# Designing a minibinder against an NAD(P)H azoreductase

The target was NAD(P)H azoreductase from Actinomycetes.

Target sequence: MGPVGCRRTVQTHPHLGPAGENLAVERLLKASGMAWTILRPTQFASNALMWAASIRGHETVCAPYAETALPTVHPADIAAVARVALTEPGHQGRTYALTGPEPVTARQQVEALASALGRQVPFAEISRRQAHAQMTAVFGAEAADAVLDVTGGDVNDELLMVRDTVSQITGTPARPFRQWASENVRAFR

Starting binder sequence: PDFDGIFITGPNLILFRSKKDPDKVYPFEIDDDEDPDDLLEALIKKLKKKTGDSDFRLVLIYPDSSR

This is the structural model for those sequences.
């Protein structure tokens, strides 16, 4: 099945602003005299919820850059690091890059969801242009470009690198995407 | 805290915690398009009044280092 049947790649999307605007907030935090910590997580596992309606509807999941592998991070691991940074000494003035334990592609994410569901989920890669048009309708052209760049259009070594930060800070291994898929499979039924 | 819902609705999250109210964490979302100077100053003033403390721990959580 070609990309023509992929109308529901993006339904509701989080606000994904450019990194440049976040620099002003960082400067203010650093100037505030308060004990600050900055967390920079990579792609969230929960972004897969954008496919929930398509999967429940038994439609083809459509995604750009289907073979780009990023170390997707579990939201519970972000929360665990934040809790440590808020409650324990030693994190003042630190910036932590957070990742999951292994790179995963969009295709692999859908395979993990299909496995958790106990059925096949059709998947089709779409072009950047097709994804951009859909995302622009939801959160605007500038945000769509920013999301597409970090998804596969302008991926660099920093985005690709698997980091041990979660385990080093929390004392527990980072949670893989497959675990998130199992825990959240109800949203896709 | 459940970051799944926050990621869906907002690009940046700041968590505040005061020594004087250690059982509470105060989350705030900051829109990329807003003037952060006015928002952060107002949030800090509000938290100082609410907790009676001026010594906070803050965690800023980006949705992605490049987002």
């Amino acid at each position: 099945m070609g990309p023509v049947g992929c109308r529901r790649t993006v339904q509701t999307h989080p606000h994904l602003g450019p990194a440049g605007e976040n620099l002003a907030v960082e400067r203010l935090l650093k100037a505030s005299g308060m004990a600050w910590t900055i967390l920079r997580p990579t792609q969230f596992a929960s972004n897969a919820l954008m496919w929930a309606a398509s999967i429940r509807g038994h439609e083809t999941v459509c995604a750009p850059y289907a073979e780009t592998a990023l170390p997707t991070v579990h939201p519970a691991d972000i929360a665990a690091v934040a809790r440590v940074a808020l409650t324990e000494p030693g994190h003042q003035g630190r910036t932590y890059a957070l990742t999951g334990p292994e790179p995963v592609t969009a295709r692999q994410q859908v395979e993990a969801l299909a496995s958790a569901l106990g059925r096949q989920v059709p998947f089709a890669e779409i072009s950047r242009r097709q994804a951009h048009a859909q995302m622009t309708a939801v959160f605007g052209a500038e945000a769509a470009d920013a999301v597409l760049d970090v998804t596969g259009g302008d991926v660099n070594d920093e985005l690709l690198m698997v980091r041990d930060t979660v385990s080093q800070i929390t004392g527990t291994p980072a949670r893989p995407f497959r675990q998130w898929a199992s825990e959240n499979v109800r949203a896709f039924r | 805290p459940d970051f799944d819902g926050i990621f869906i609705t907002g690009p940046n999250l700041i968590l505040f915690r005061s020594k004087k109210d250690p059982d509470k964490v105060y989350p705030f979302e900051i829109d990329d398009d807003e003037d952060p100077d006015d928002l952060l100053e107002a949030l800090i003033k509000k938290l100082k009044k609410k907790t009676g403390d001026s010594d906070f721990r803050l965690v800023l959580i980006y949705p992605d280092s490049s987002r």

All structures and outcomes described here are computational predictions, and none was checked by experiment.

## Round 1: S54W

Consider S54W. Relative to the starting design, the predicted affinity was sharply lowered. S54, in a binder loop, had only grazed the target's M34, and with tryptophan there the binder could not be placed reliably. The loop may have been unable to accommodate a bulky ring, but the original contact was too faint to explain such a loss.

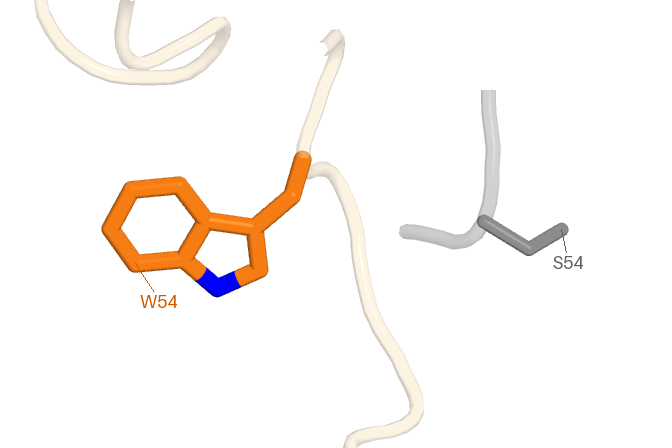
S54W with the variant laid onto the earlier pose, old side chain gray and new one orange; target residues, blue in these close-ups, are too distant to appear here. Throughout, dashed lines are the polar contacts of just the one model drawn; the text goes by what most predictions agree on, which may be fewer bonds.

## Round 2: T9L

In summary, T9L was a predicted setback. The binder's loop residue T9 had brushed against the target's P14 and H15, whereas the leucine variant had no dependable binding position. A larger, hydroxyl-free side chain may have disturbed the loop, though this could not be confirmed.

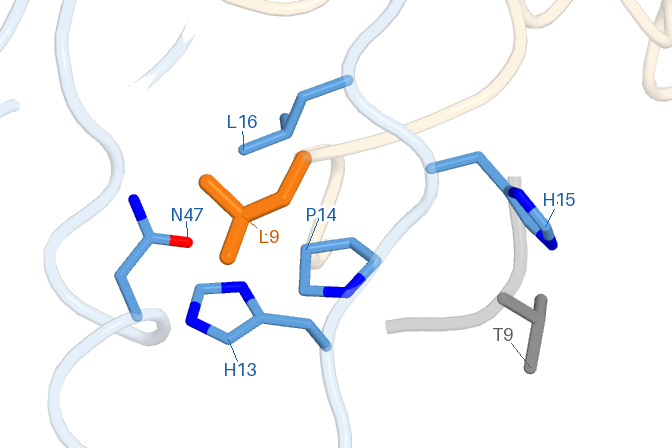
T9L laid onto the earlier pose, with target residues H13, P14, H15, L16 and N47.

## Round 3: L15T

Computationally, the binder carrying L15T bound far less favorably than the best design so far. L15, in the binder's first strand, had rested against L86 on a target helix. With threonine, the arrangement of the complex became uncertain. The shorter, more polar side chain probably could not maintain this hydrophobic pairing.

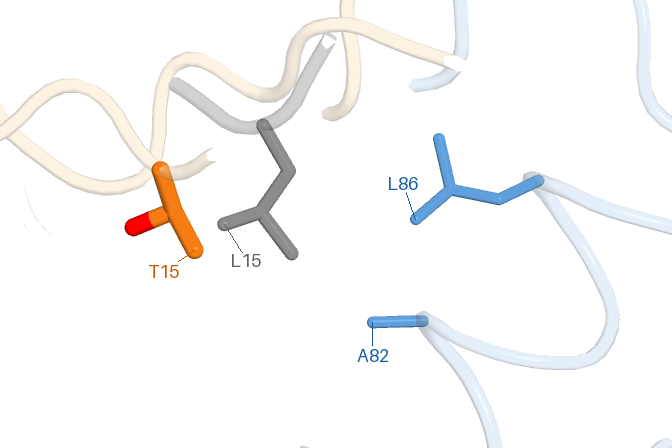
L15T laid onto the earlier pose, with target residues A82 and L86.

## Round 4: N12E

Consider N12E, which lowered the predicted affinity. N12 lay in a binder loop and had no lasting contact with the target, yet the glutamate variant lacked a well-defined binding mode. The contacts did not explain this result.

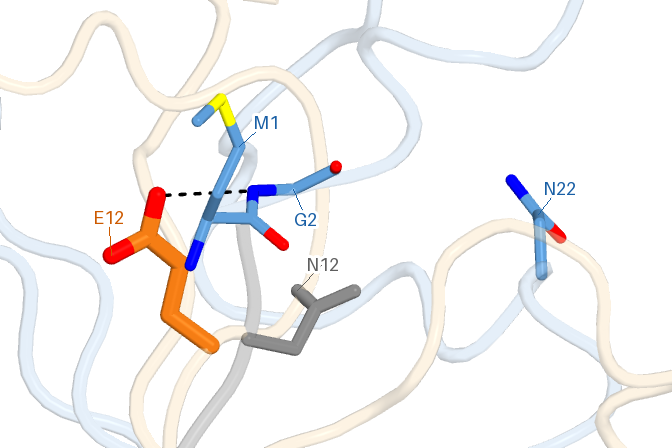
N12E, with target residues M1, G2 and N22.

## Round 5: F3L

The prediction for F3L was an improvement. In the binder's N-terminal loop, F3 had touched the target's A79, while leucine lay against R83, a turn further along the same helix. A flexible aliphatic side chain may have fitted this surface better than a rigid ring. The gain came even though binder Y62 stopped packing against target E26, I38 and R40. F3L was carried forward.

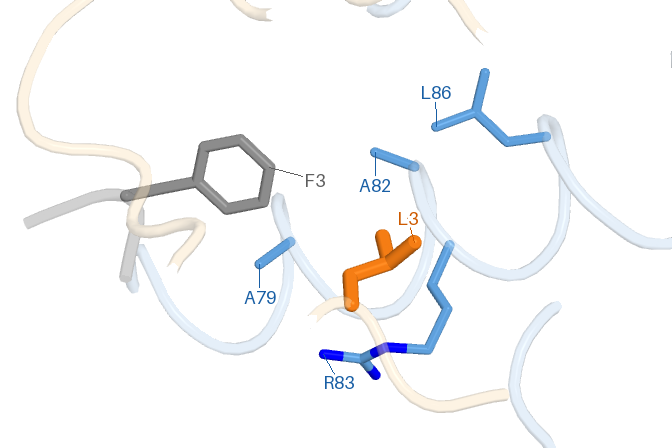
F3L with the old binder laid onto the new pose, showing target residues A79, A82, R83 and L86.

## Round 6: I61L

In the model, the binder carrying I61L bound less well than the best design so far. I61, in the binder's third strand, had contacted target L39, P41 and I78; leucine kept L39 and I78 but lost P41. New contacts from binder L40 to target V25 and binder V59 to target A82 did not compensate. Isoleucine's β-branched shape probably suited both the strand and the surface beneath it.

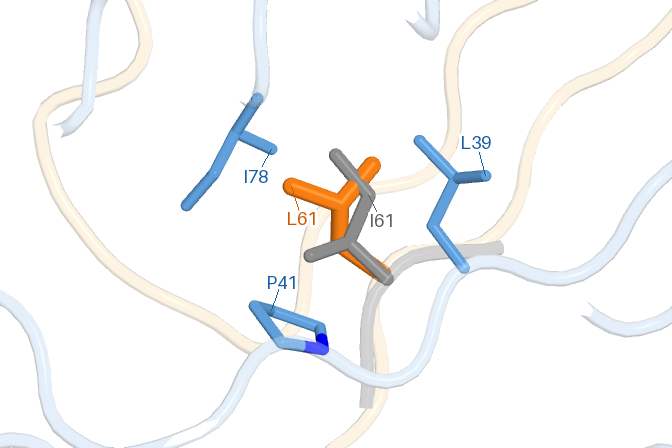
I61L, with target residues L39, P41 and I78.

## Round 7: L15I

Consider L15I. Against the best design so far, the predicted affinity was essentially unchanged. Isoleucine met the target's L86 just as leucine had. Elsewhere, binder F16 gained contact with target M34, and binder V25 lost contact with L86. Set beside L15T, this suggested that size and hydrophobicity mattered more here than branching. L15 was retained.

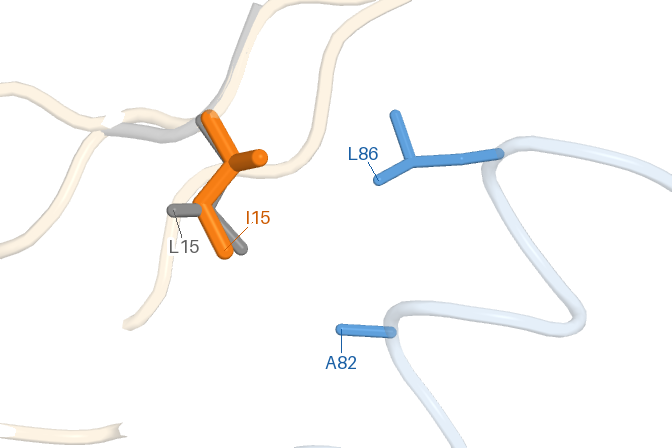
L15I, with target residues A82 and L86.

## Round 8: V59Y

In summary, V59Y was a large predicted setback. From the binder's third strand, V59 had nestled among target L39, A85 and L86, where a strand and a helix meet. The tyrosine variant could not be positioned with confidence. Its ring was probably too big for this space and may have pushed the binder's strand away from the target.

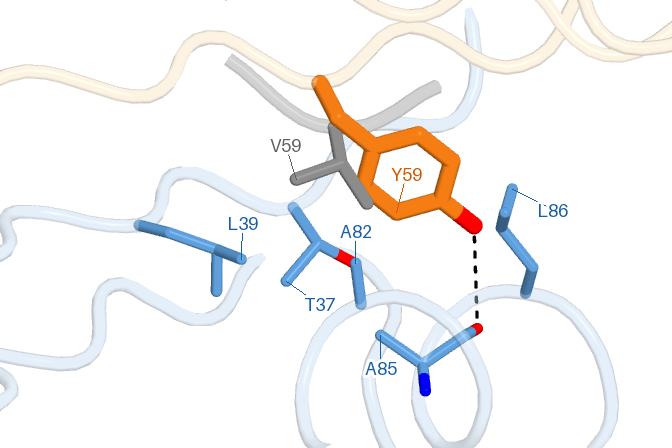
V59Y, with target residues T37, L39, A82, A85 and L86.

## Round 9: I8D

Computationally, the binder carrying I8D bound more favorably than the best design so far. The loop residue I8 had contacted target F44, I78 and A79, while aspartate made no persistent contact. However, binder L3 now reached target A79 and A82, and binder F7 reached target F44. A charged residue that prefers solvent may have let the loop settle with these neighbors facing the hydrophobic surface instead. I8D was carried forward alongside F3L.

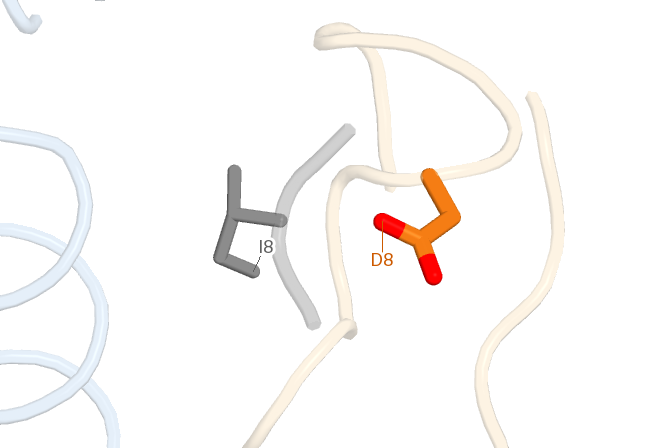
I8D with the old binder laid onto the new pose; no target residue is near enough to be drawn.

## Round 10: I44L

Consider I44L, which neither raised nor lowered the predicted affinity appreciably. At this position in the binder's helix, both isomers touched the target's M34, although binder L40 lost contact with target L28 in the variant. The methionine apparently accepted either aliphatic shape. I44 stayed in place.

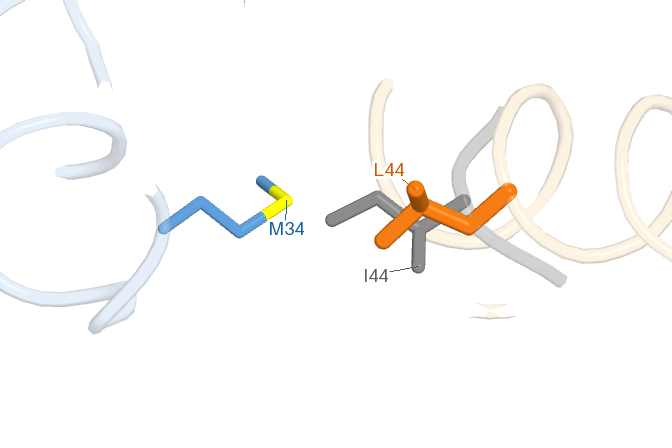
I44L, with target residue M34.

## Round 11: D37V

The prediction for D37V was a setback. D37, in the binder's helix, had leaned on target L28, whereas valine touched A24. Binder P36 lost target A24, and binder L60 lost target L29. New contacts, from binder F7, E41 and I44 to target A79, L28 and S32 respectively, did not offset the change. Aspartate is often favorable near the start of a helix, so valine may have shifted how this helix sat.

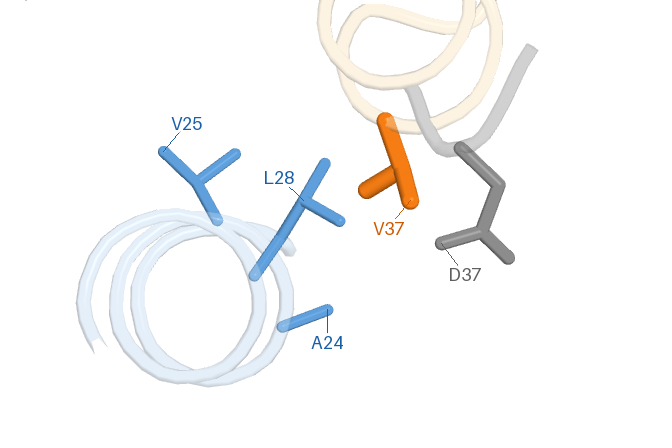
D37V with the old binder laid onto the new pose, showing target residues A24, V25 and L28.

## Round 12: P63M

In the model, the binder carrying P63M bound less favorably than the best design so far. P63, in the loop after the binder's third strand, had touched target G17. Methionine reached target H15, P41 and F44, but the backbone hydrogen bond between binder D64 and target P41 disappeared. Proline's rigidity may have held the chain in position for that bond, a role that broader side-chain contact did not replace.

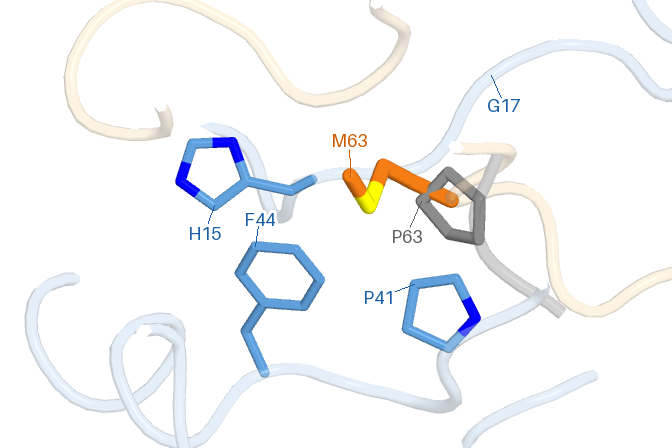
P63M, with target residues H15, G17, P41 and F44.

## Round 13: R57T

Consider R57T. Relative to the best design so far, the predicted affinity fell. R57, in the binder's third strand, had lain against target A35 and L86 and formed hydrogen bonds to the backbone of A85 and E88. Threonine kept only the L86 contact, while binder F7 gained target A79. Arginine can reach the exposed carbonyls at the end of a helix, and threonine was presumably too short to do so.

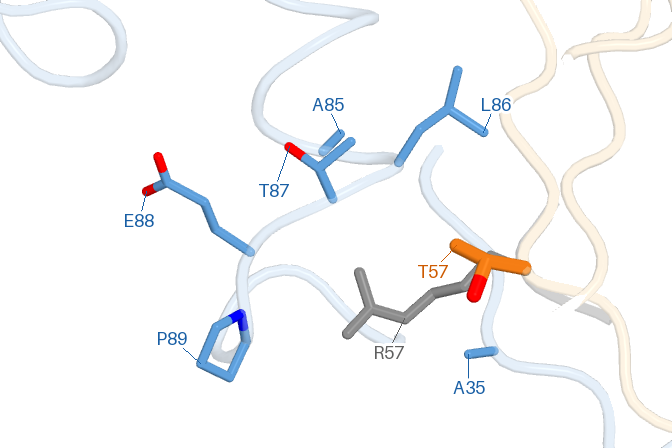
R57T, with target residues A35, A85, L86, T87, E88 and P89.

## Round 14: L15K

In summary, L15K was a severe predicted setback. Where the binder's leucine had covered target L86, lysine left the complex without a trustworthy arrangement. Its long chain could not substitute for leucine, probably because it brought a charge to a nonpolar surface. Together with the threonine and isoleucine variants, this pointed to a need for a sizable, wholly hydrophobic side chain.

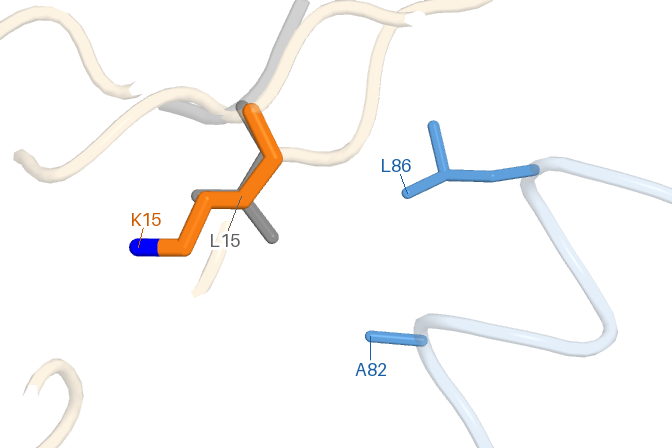
L15K, with target residues A82 and L86.

## Round 15: F7L

Computationally, the binder carrying F7L bound comparably to the best design so far. The loop residue F7 had contacted target F44 and I78; leucine kept both and added P75. Meanwhile, binder Y62 gained target P18, and binder L3 lost target A79. This patch seemed to accept a hydrophobic group whether or not it was aromatic. F7 was kept.

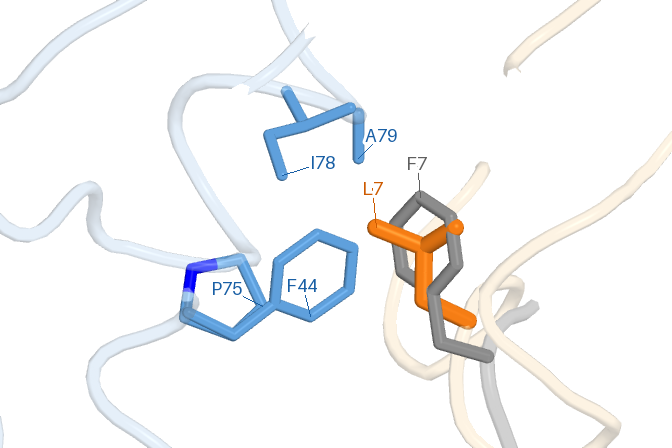
F7L, with target residues F44, P75, I78 and A79.

## Round 16: Y62N

Consider Y62N, which raised the predicted affinity above that of the best design so far. Just beyond the binder's third strand, Y62 had rested on target N22. Asparagine gave up that contact and formed a hydrogen bond to target E26, while preserving the backbone hydrogen bond with target L39. A compact amide was probably a better partner for the glutamate than the bulky tyrosine. Y62N was carried forward with F3L and I8D.

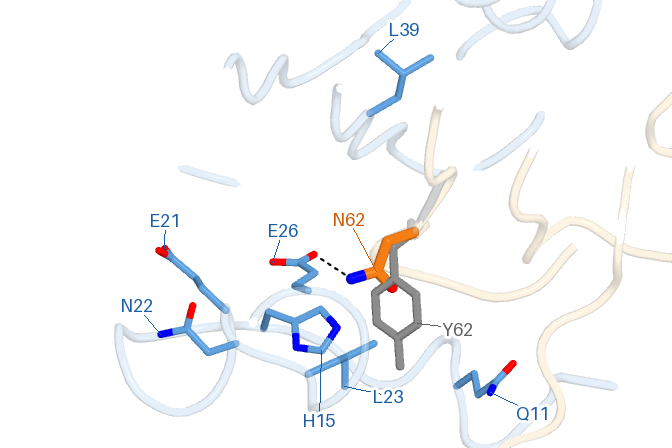
Y62N, with target residues Q11, H15, E21, N22, L23, E26 and L39.

## Round 17: P36V

The prediction for P36V was a setback. At the start of the binder's helix, P36 had sat against A24, V25 and L28 on a target helix. Valine kept V25 and L28 but lost A24, and binder L58 lost contact with target W36. Proline's compact ring, well suited to a helix's first turn, may have seated the two helices more closely.

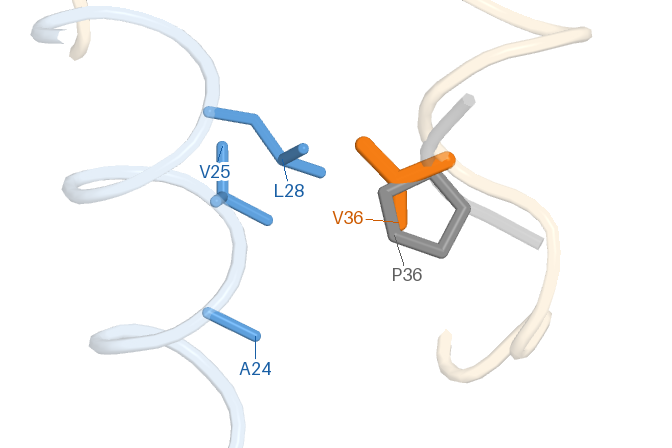
P36V, with target residues A24, V25 and L28.

## Round 18: G10N

In the model, the binder carrying G10N bound less well than the best design so far. G10, in a binder loop, had made no stable contact, and asparagine only skimmed the target's H15. The contacts offered little explanation, although the loop may have depended on glycine's backbone freedom.

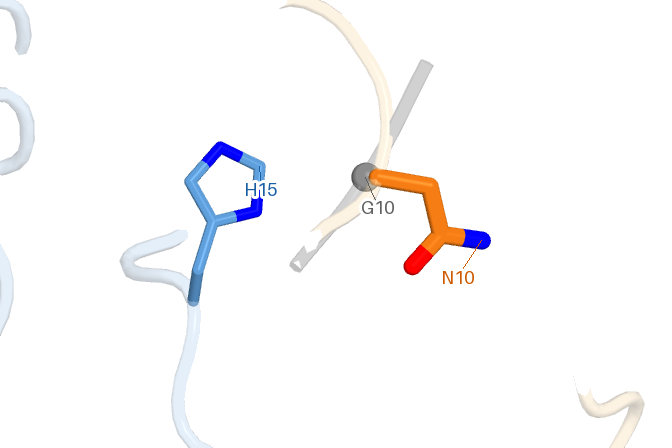
G10N, with target residue H15.

## The best design and what the target favors

The best design overall carried F3L/I8D/Y62N. It was predicted to bind far better than the starting design, and its interface was modelled with confidence.

Final binder sequence: PDLDGIFDTGPNLILFRSKKDPDKVYPFEIDDDEDPDDLLEALIKKLKKKTGDSDFRLVLINPDSSR

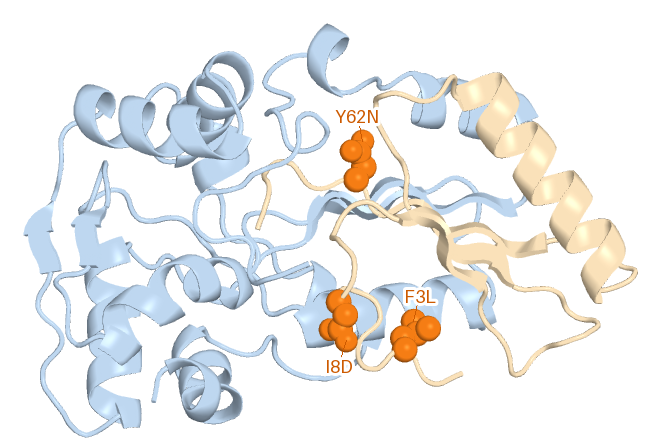
The whole final complex, with the target pale blue, the binder pale orange and the side chains that differ from the start shown as orange spheres.

The predictions favored a binder that paired a strand with the target's own. Binder L58, L60, N62 and D64 made backbone hydrogen bonds along target A35, T37, L39 and P41. Around this pairing, the preferred binder side chains were a long hydrogen-bond donor at 57, a compact hydrophobic residue at 59, a β-branched one at 61, a small amide facing target E26 at 62, and proline at 63. L58 and L60 also supplied hydrophobic contacts but were never varied.

On the target surface formed by F44 and the helix from P75 to T87, the predictions favored leucine at binder position 3, phenylalanine or leucine at 7, and leucine or isoleucine at 15, against target L86. Aspartate was preferred to isoleucine at 8, despite making no steady contact. Facing target A24, V25, L28 and M34, the binder's helix did best with P36, D37 and either isoleucine or leucine at 44.

The predictions most strongly disfavored a polar or charged residue at binder position 15 and a large aromatic ring at 54 or 59. They also went against the mutations tried at loop positions 9, 10 and 12, where little or no contact did not mean freedom to substitute. Added contacts were no guarantee of better predicted binding, particularly when a backbone hydrogen bond was lost in exchange.